# Reading a nanobody interface on endoribonuclease L-PSP

The starting design is a 119-residue nanobody that sits against a helix, a strand and an adjoining loop of its target, endoribonuclease L-PSP from Pseudomonadota. All structures and outcomes here are computed, and none has been confirmed by experiment.

Target sequence: MSQITRIGTTARWSDVVIHNGTLYVVEVPATLEADLQSQTREVLTSLTRLLEENGSGVDKIVMATIYLKEIGDIAAFNELWDAWLPAGTAPVRCCVQARLAHDDYKVEIQLTAAV

Starting nanobody: QVQLQESGGGLVQPGGSLRLSCAASGFTFDDGVEYWVRQAPEKGLEWVSTILVFAGVTYYKDSVKGRFTVSRDNAKNTLYLQMNSLKPEDAAQYYCARAEKTDGYRTYRGQGTQVTVSS

Folding the sequences together gives this model.
């Protein structure tokens, strides 16, 4: 039975969970007034930090689920996403429209990654 | 509790400069997101710039990029906005804000400081 590592744990969530060499993370933007592009840059930068601090990296992402408030923003999102990924390292990916937990969240990203 | 106090607003001519300060207290984490928003009379809040405190990474609304600089003095727990080449459309009440992801998603905002740009 392998150890579960939990980082940034509250009563309702953890920032990062690691189990069996897999890292699980979800991020939302903090700057609610910002546009989709600025929120995406914020989320991707935070994800990079969380991955790297925990023995992973952007090149080790296995699966990504992207939730967009407006699916019409997917081209703007993809421009930032594609630039963020190292060449040849794209994960399996799902990108969908969703009503998010806060009306001003324009993006939420869920990742699994190898440690 | 998180408390934010802006200062440094005032009257300036077009092309002039101001430096806003936001003194912050009441938190123990250096991993928050801090940002500036502004509100002109009878308008909604407009995002101006953000600093990711943990990374020192900054982002700007396009209309202020190259003219405004956001920065933070971590030792003094103070956020700054250096505003150069001010234009009449920059006149607004400026608020600093801090978002924290401890025990929920919470955003704190100060009382604001007025920037007036007039010829």
């Amino acid at each position: 039975m392998s150890q579960i590592t939990r980082i940034g744990t509250t009563a309702r969530w953890s920032d990062v969970v690691i189990h069996n060499g897999t890292l699980y993370v979800v991020e939302v933007p903090a700057t609610l007034e910002a546009d989709l592009q600025s929120q995406t840059r914020e989320v991707l930068t935070s994800l990079t930090r969380l991955l790297e601090e925990n023995g992973s990296g952007v090149d080790k992402i296995v699966m990504a689920t992207i939730y967009l408030k407006e699916i019409g923003d997917i081209a703007a999102f993809n421009e930032l996403w594609d630039a963020w990924l190292p060449a040849g390292t794209a994960p399996v990916r799902c990108c969908v429209q969703a009503r998010l937990a806060h009306d001003d969240y324009k993006v939420e990203i869920q990742l699994t990654a190898a440690v | 509790q998180v408390q934010l106090q802006e200062s440094g607003g005032g009257l300036v001519q077009p092309g002039g400069s101001l430096r806003l300060s936001c003194a912050a207290s009441g938190f123990t984490f250096d991993d928050g997101v801090e940002y500036w928003v502004r509100q002109a009379p009878e308008k909604g809040l407009e995002w101006v710039s953000t600093i990711l405190v943990f990374a020192g990474v900054t982002y700007y609304k396009d209309s202020v990029k190259g003219r405004f600089t956001v920065s933070r003095d971590n030792a003094k727990n103070t956020l700054y906005l250096q505003m150069n080449s001010l234009k009449p459309e920059d006149a607004a009440q400026y608020y600093c804000a801090r978002a924290e992801k401890t025990d929920g998603y919470r955003t704190y905002r100060g009382q604001g400081t007025q920037v007036t740009v007039s010829s």

Numbering runs sequentially along each chain, without an antibody scheme. Of the nanobody's three binding loops, CDR1 lies across target Ala30, Thr31 and Glu33, CDR2 follows the target helix from Arg41 to Arg49, and CDR3 reaches target Glu27 and Val28. The nanobody's framework adds contacts through Val37 and Trp47. Each variant is compared with its parent, the best design so far.

## 1. Position 54

Binder Phe54 rests against target Thr45, Ser46 and Arg49. Would changing phenylalanine 54 to glutamine give a better predicted binder?

Prediction: No, a worse one. Glutamine only grazes target Arg49 and Glu53, suggesting that the helix prefers a broad nonpolar face. Phe54 stays.

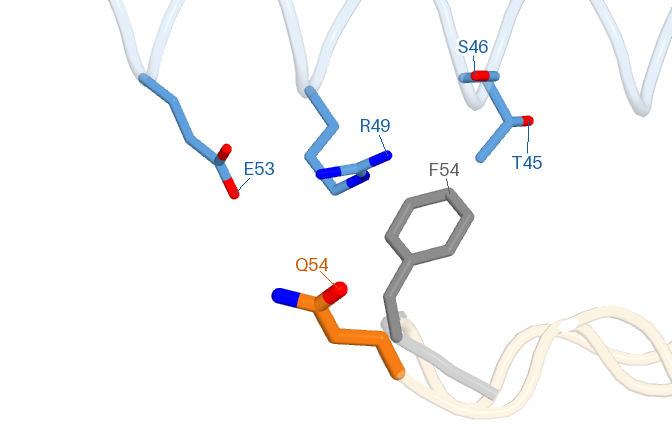
Phenylalanine 54 to glutamine, with the old side chain gray, the new one orange, and target Thr45, Ser46, Arg49 and Glu53 blue. Here and below, any dashes link polar atoms that lie close in one sampled model; the description keeps to bonds found in a majority of the models.

## 2. Position 35

Binder Tyr35 lies against target Thr31 and Glu33, hydrogen bonding to the latter. Is tyrosine 35 to threonine better, worse or the same?

Prediction: Worse, so Tyr35 stays. Threonine keeps only the Thr31 contact, probably because it is too short to reach Glu33.

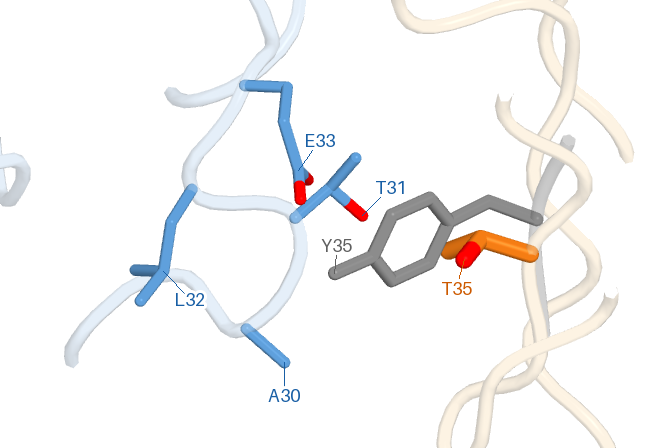
Tyrosine 35 to threonine, beside target Thr31 and Glu33.

## 3. Position 105

Binder Tyr105 touches target Val28 and the target's own Tyr105. True or false: tyrosine 105 to leucine would favor modelled binding?

Prediction: True, and this variant becomes the parent. Leucine settles against target Ala30 and Leu32, nonpolar neighbors that plausibly suit it. Binder Lys101 also gains contact with target Ala30, while binder Val33 and Trp47 lose some packing.

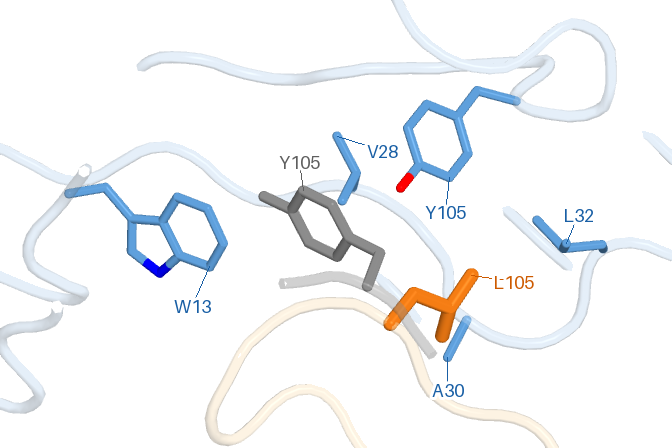
Tyrosine 105 to leucine, among target Val28, Ala30, Leu32 and Tyr105.

## 4. Positions 52 and 103

Binder Leu52 contacts target Glu42 and Thr45, while Asp103 brushes target Thr10 and Trp13. What do leucine 52 to lysine and aspartate 103 to phenylalanine do to predicted affinity?

Prediction: They reduce it sharply, and the parent stands. No reliable binding arrangement emerges. Burying a charge against the helix may be costly, but either substitution could be responsible.

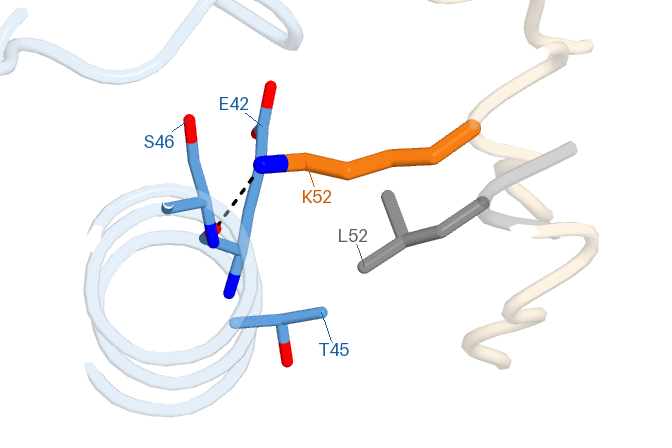
Leucine 52 to lysine, near target Glu42, Thr45 and Ser46.

## 5. Positions 54 and 101

Binder Phe54 covers target Thr45 and Arg49. Lys101 forms a salt bridge with target Glu27, hydrogen bonds to the Val28 backbone and touches Ala30. Would phenylalanine 54 to alanine with lysine 101 to serine make a better predicted binder?

Prediction: No, a far worse one, so neither is kept. The variant cannot be placed with confidence, perhaps because it gives up both a ring and a charge pair.

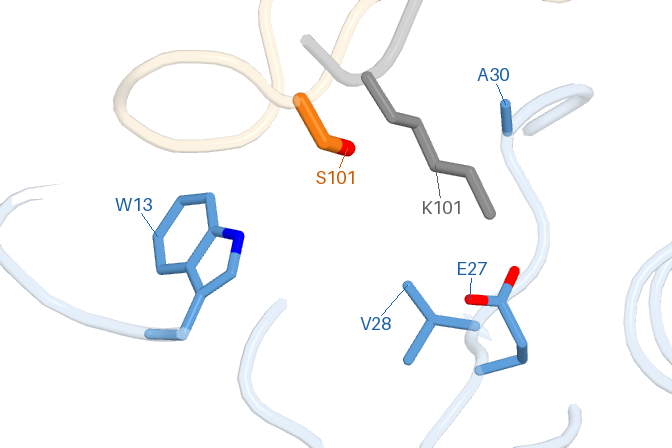
Lysine 101 to serine, near target Glu27, Val28 and Ala30.

## 6. Positions 54 and 104

Binder Phe54 still meets target Thr45 and Arg49, and Gly104 skims target Trp13. Is phenylalanine 54 to alanine with glycine 104 to tyrosine better, worse or the same?

Prediction: Far worse, and the parent is unchanged. The new contacts are uncertain. Lost helix packing could contribute, as could replacing a flexible glycine with a bulky ring.

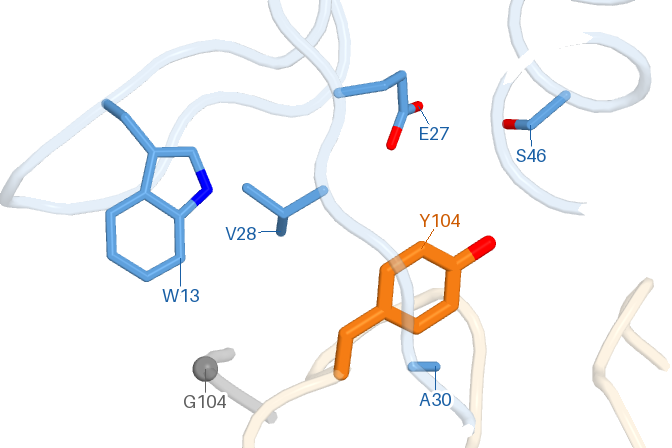
Glycine 104 to tyrosine, overlaid on the parent's pose near target Trp13, Glu27 and Val28.

## 7. Positions 57 and 105

Binder Val57 has no consistent target contact, and Leu105 touches target Ala30 and Leu32. True or false: valine 57 to serine with leucine 105 to tryptophan would favor computed binding?

Prediction: True, and both carry forward. Tryptophan lies against target Val28 and Ala30 and hydrogen bonds to the Val28 backbone, while serine just reaches target Thr45. Binder Lys101 trades its Val28 and Ala30 contacts for a salt bridge with target Asp15. Tryptophan's combination of a broad surface and a hydrogen bond donor may explain the gain, though its effect is not isolated.

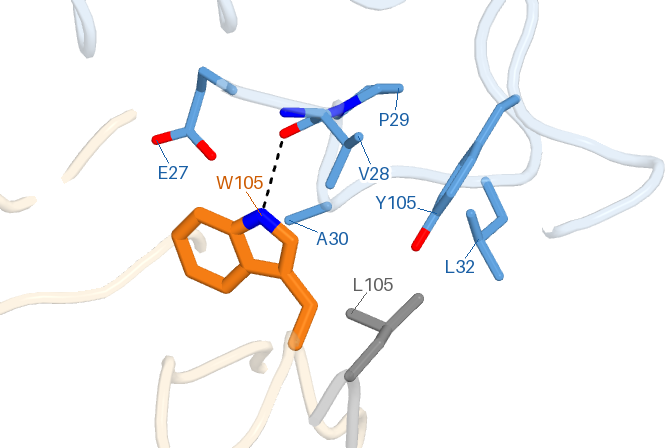
Leucine 105 to tryptophan, beside target Val28, Ala30 and Leu32.

## 8. Positions 54, 57 and 105

Binder Phe54 covers target Thr45, Ser46 and Arg49, Ser57 grazes Thr45, and Trp105 holds target Val28 and Ala30. What do phenylalanine 54 to tyrosine, serine 57 to valine and tryptophan 105 to tyrosine do to expected affinity?

Prediction: They reduce it, and none is kept. Binder Tyr54 retains only Arg49, Val57 meets Thr45, and Tyr105 spans target Val28 to Ala30 without the backbone hydrogen bond. The losses at 54 and 105 may outweigh new hydrogen bonds from binder Thr50 and Tyr59.

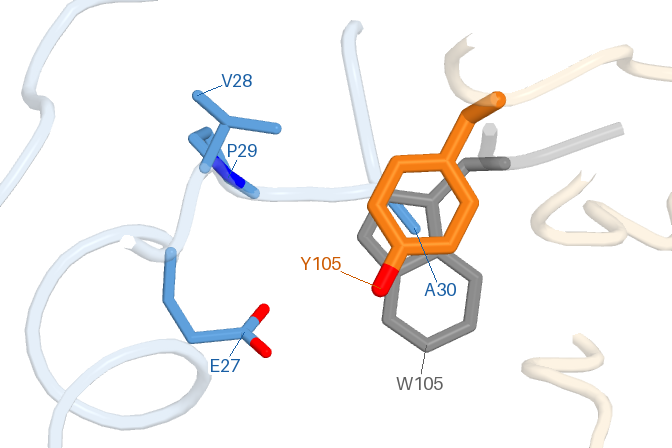
Tryptophan 105 to tyrosine, beside target Val28, Pro29 and Ala30.

## 9. Positions 54, 103 and 107

Binder Phe54 sits on the target helix, Asp103 contacts target Thr10, and Thr107 brushes target Ala30. Would phenylalanine 54 to serine, aspartate 103 to glutamine and threonine 107 to methionine give a better predicted binder?

Prediction: No, a much worse one, so the parent remains. No dependable complex appears. Losing the ring at 54 is again a plausible cause, but the other substitutions may share the blame.

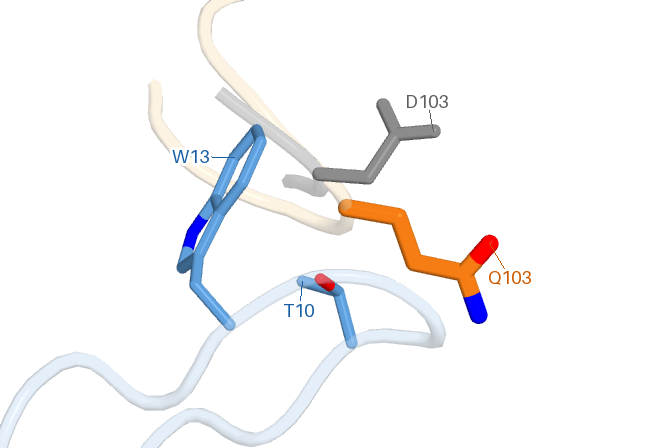
Aspartate 103 to glutamine, overlaid on the parent's pose near target Thr10 and Trp13.

## 10. Position 104

Binder Gly104 makes only glancing contact with target Trp13. Is glycine 104 to arginine better, worse or the same?

Prediction: Worse, so Gly104 stays. Arginine rests against Trp13, and binder Trp47 and Trp105 gain packing too, so the contacts do not explain the result. The loop may need glycine's backbone freedom.

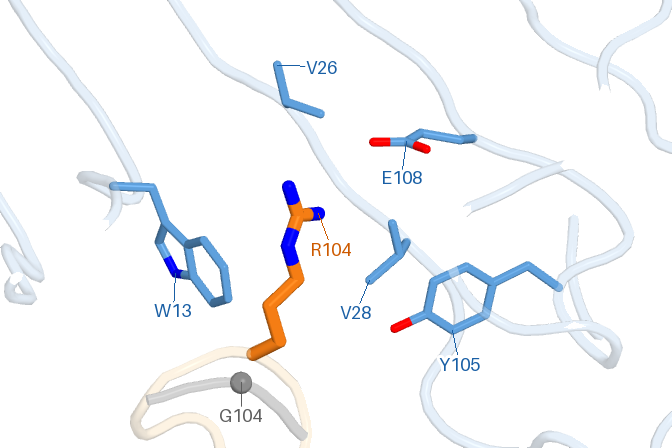
Glycine 104 to arginine, near target Trp13, Val26 and Glu108.

## 11. Positions 32, 101 and 103

Binder Gly32 has no regular partner, Lys101 pairs with target Asp15 and Glu27, and Asp103 touches target Thr10. True or false: glycine 32 to alanine, lysine 101 to arginine and aspartate 103 to glutamate would favor modelled binding?

Prediction: True, and all three enter the parent. Arginine keeps the Glu27 salt bridge, touches Asp15 and hydrogen bonds to target Ser46, despite nearing the positive target Arg49. Glutamate still meets Thr10, and alanine finds no steady partner. Arginine's wider hydrogen bonding reach may help, but the credit cannot be divided.

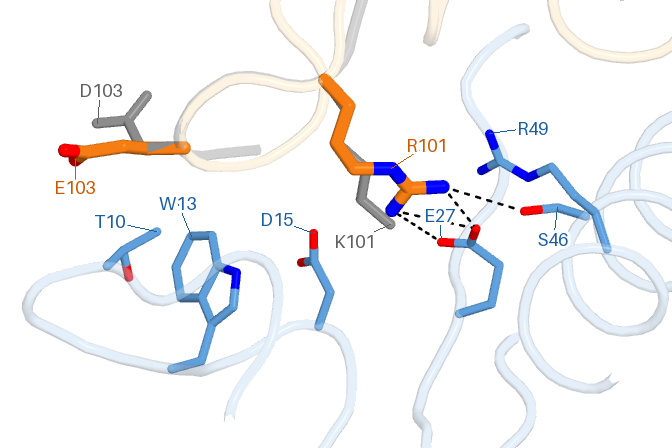
Lysine 101 to arginine and aspartate 103 to glutamate, with target Thr10, Asp15, Glu27, Ser46 and Arg49.

## 12. Positions 52, 99 and 101

Binder Leu52 meets target Glu42 and Thr45, Ala99 skims target Ala30, and Arg101 engages target Asp15, Glu27 and Ser46. What do leucine 52 to tyrosine, alanine 99 to tyrosine and arginine 101 to isoleucine do to predicted affinity?

Prediction: They reduce it greatly, and all are dropped. The nanobody's placement becomes uncertain. Isoleucine cannot pair with the target's acids, and the added rings may crowd the interface.

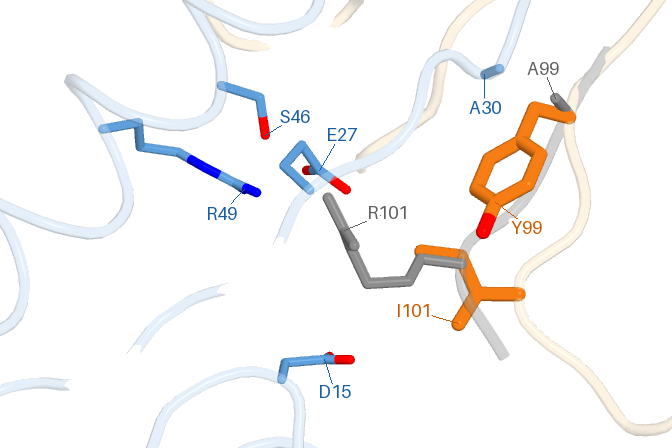
Arginine 101 to isoleucine and alanine 99 to tyrosine, overlaid on the parent's pose near target Asp15, Glu27 and Ala30.

## 13. Position 50

Binder Thr50 now touches target Thr31 only lightly. Would threonine 50 to histidine yield a better predicted binder?

Prediction: No, a far worse one, and Thr50 stays. Histidine hydrogen bonds to Thr31 and lies against it and target Ser38. These added contacts leave the loss unexplained, although a ring may fit poorly in threonine's space.

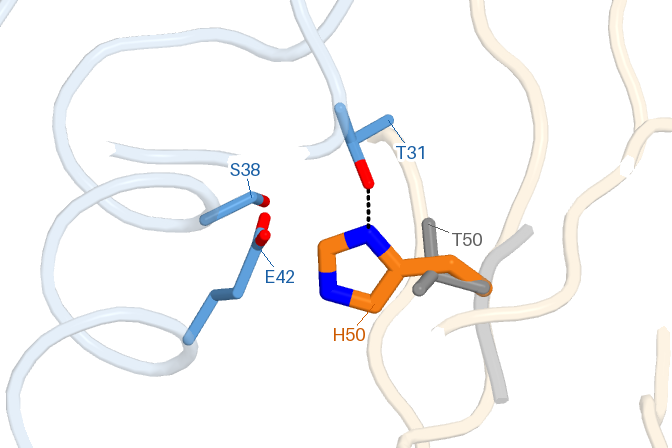
Threonine 50 to histidine, beside target Thr31, Ser38 and Glu42.

## 14. Positions 35, 59 and 101

Binder Tyr35 holds target Thr31 and Glu33, Tyr59 meets target Arg41 and Thr45, and Arg101 reaches target Asp15, Glu27 and Ser46. Is combining tyrosine 35 to histidine, tyrosine 59 to serine and arginine 101 to isoleucine better, worse or the same?

Prediction: Much worse, leaving the parent in place. No trustworthy arrangement results, possibly because polar interactions are disturbed at several separate sites at once.

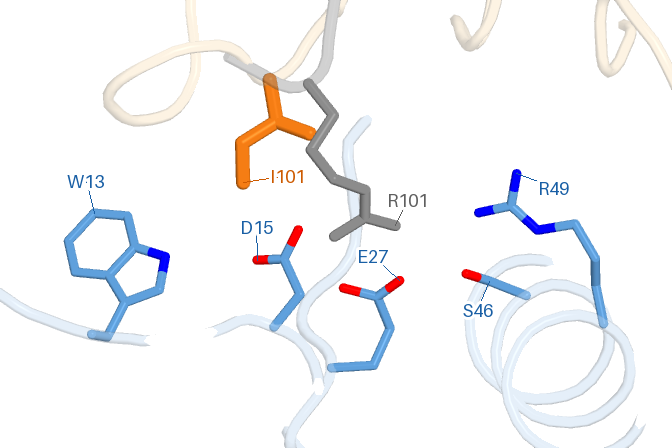
Arginine 101 to isoleucine, overlaid on the parent's pose near target Asp15, Glu27 and Ser46.

## 15. Positions 101 and 105

Binder Arg101 contacts target Asp15, Glu27 and Ser46, while Trp105 covers target Val28 and Ala30. True or false: arginine 101 to lysine with tryptophan 105 to tyrosine would favor computed binding?

Prediction: False; the pair is expected to weaken binding and is not kept. Lysine retains only the Glu27 salt bridge, and tyrosine only the packing against Val28. Losing the Ser46 and backbone hydrogen bonds, along with some packing, probably matters.

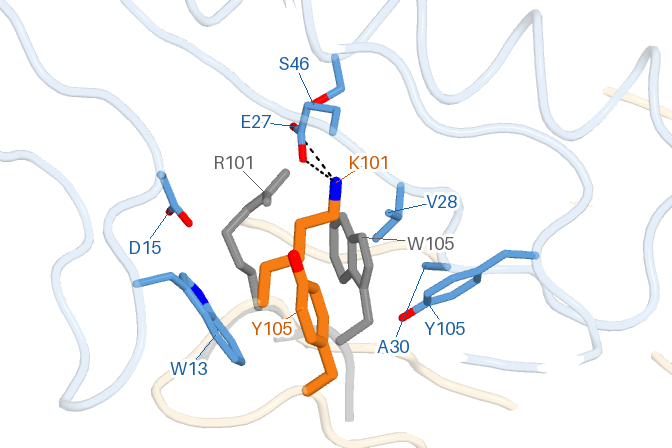
Arginine 101 to lysine and tryptophan 105 to tyrosine, with target Asp15, Glu27, Val28 and Ala30.

## 16. Position 31

Binder Asp31 forms a salt bridge with target Arg49. What does aspartate 31 to tyrosine do to predicted affinity?

Prediction: It raises it, and the substitution is kept. Tyrosine hydrogen bonds to target Ser46 and lies along Arg49 and Leu50. Binder Arg101 loses its own Ser46 bond, Tyr35 and Trp47 shed some packing, and Trp105 gains target Glu27. Covering the helix seems to be worth more than the former charge pair.

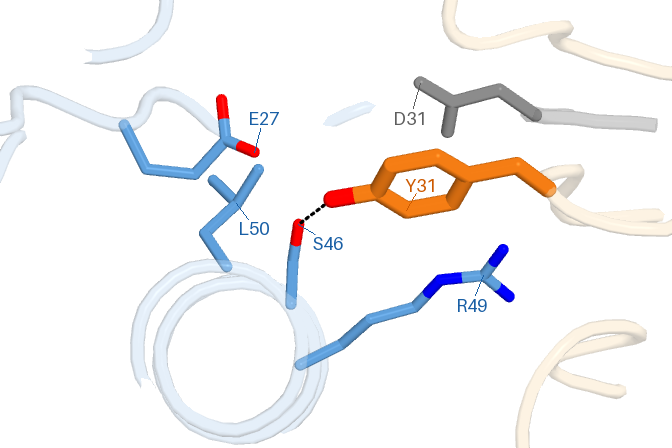
Aspartate 31 to tyrosine, beside target Ser46, Arg49 and Leu50.

## What the predictions favor

Variant 16 is the best overall, with a confidently modelled interface and far better predicted binding than the start. It carries the new residues Tyr31, Ala32, Ser57, Arg101, Glu103 and Trp105.

Final nanobody: QVQLQESGGGLVQPGGSLRLSCAASGFTFDYAVEYWVRQAPEKGLEWVSTILVFAGSTYYKDSVKGRFTVSRDNAKNTLYLQMNSLKPEDAAQYYCARAERTEGWRTYRGQGTQVTVSS

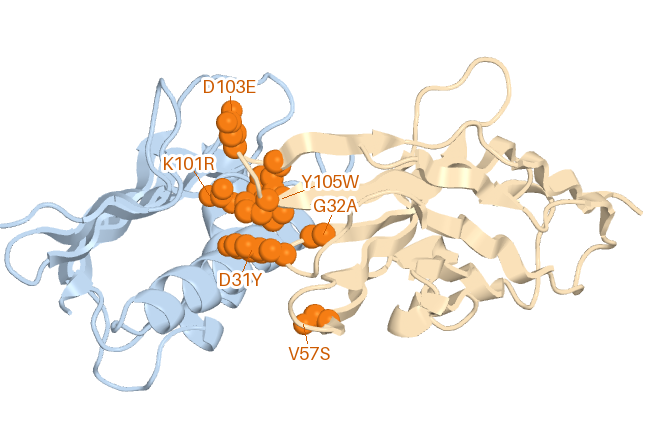
The final complex, with the target pale blue, the binder pale orange and side chains that differ from the start as orange spheres.

Along the target helix, the predictions favor aromatic and nonpolar cover from binder Tyr31 and Phe54, accompanied by Leu52 and Tyr59, while binder Asp30 pairs with target Arg49. On the target loop, they favor large side chains that both pack and hydrogen bond: binder Tyr35 to target Glu33, and binder Trp105 to the target Val28 backbone. Target Asp15 and Glu27 appear to want a positive partner at binder position 101, although the evidence for Arg101, as for Trp105 and Leu52, comes from combined substitutions.

The predictions disfavor small or more polar replacements for binder Phe54, a short side chain at 35, and combinations that remove the charge at 101. They also favor keeping binder Thr50 and Gly104 small, since larger residues there fare worse even when they add contacts.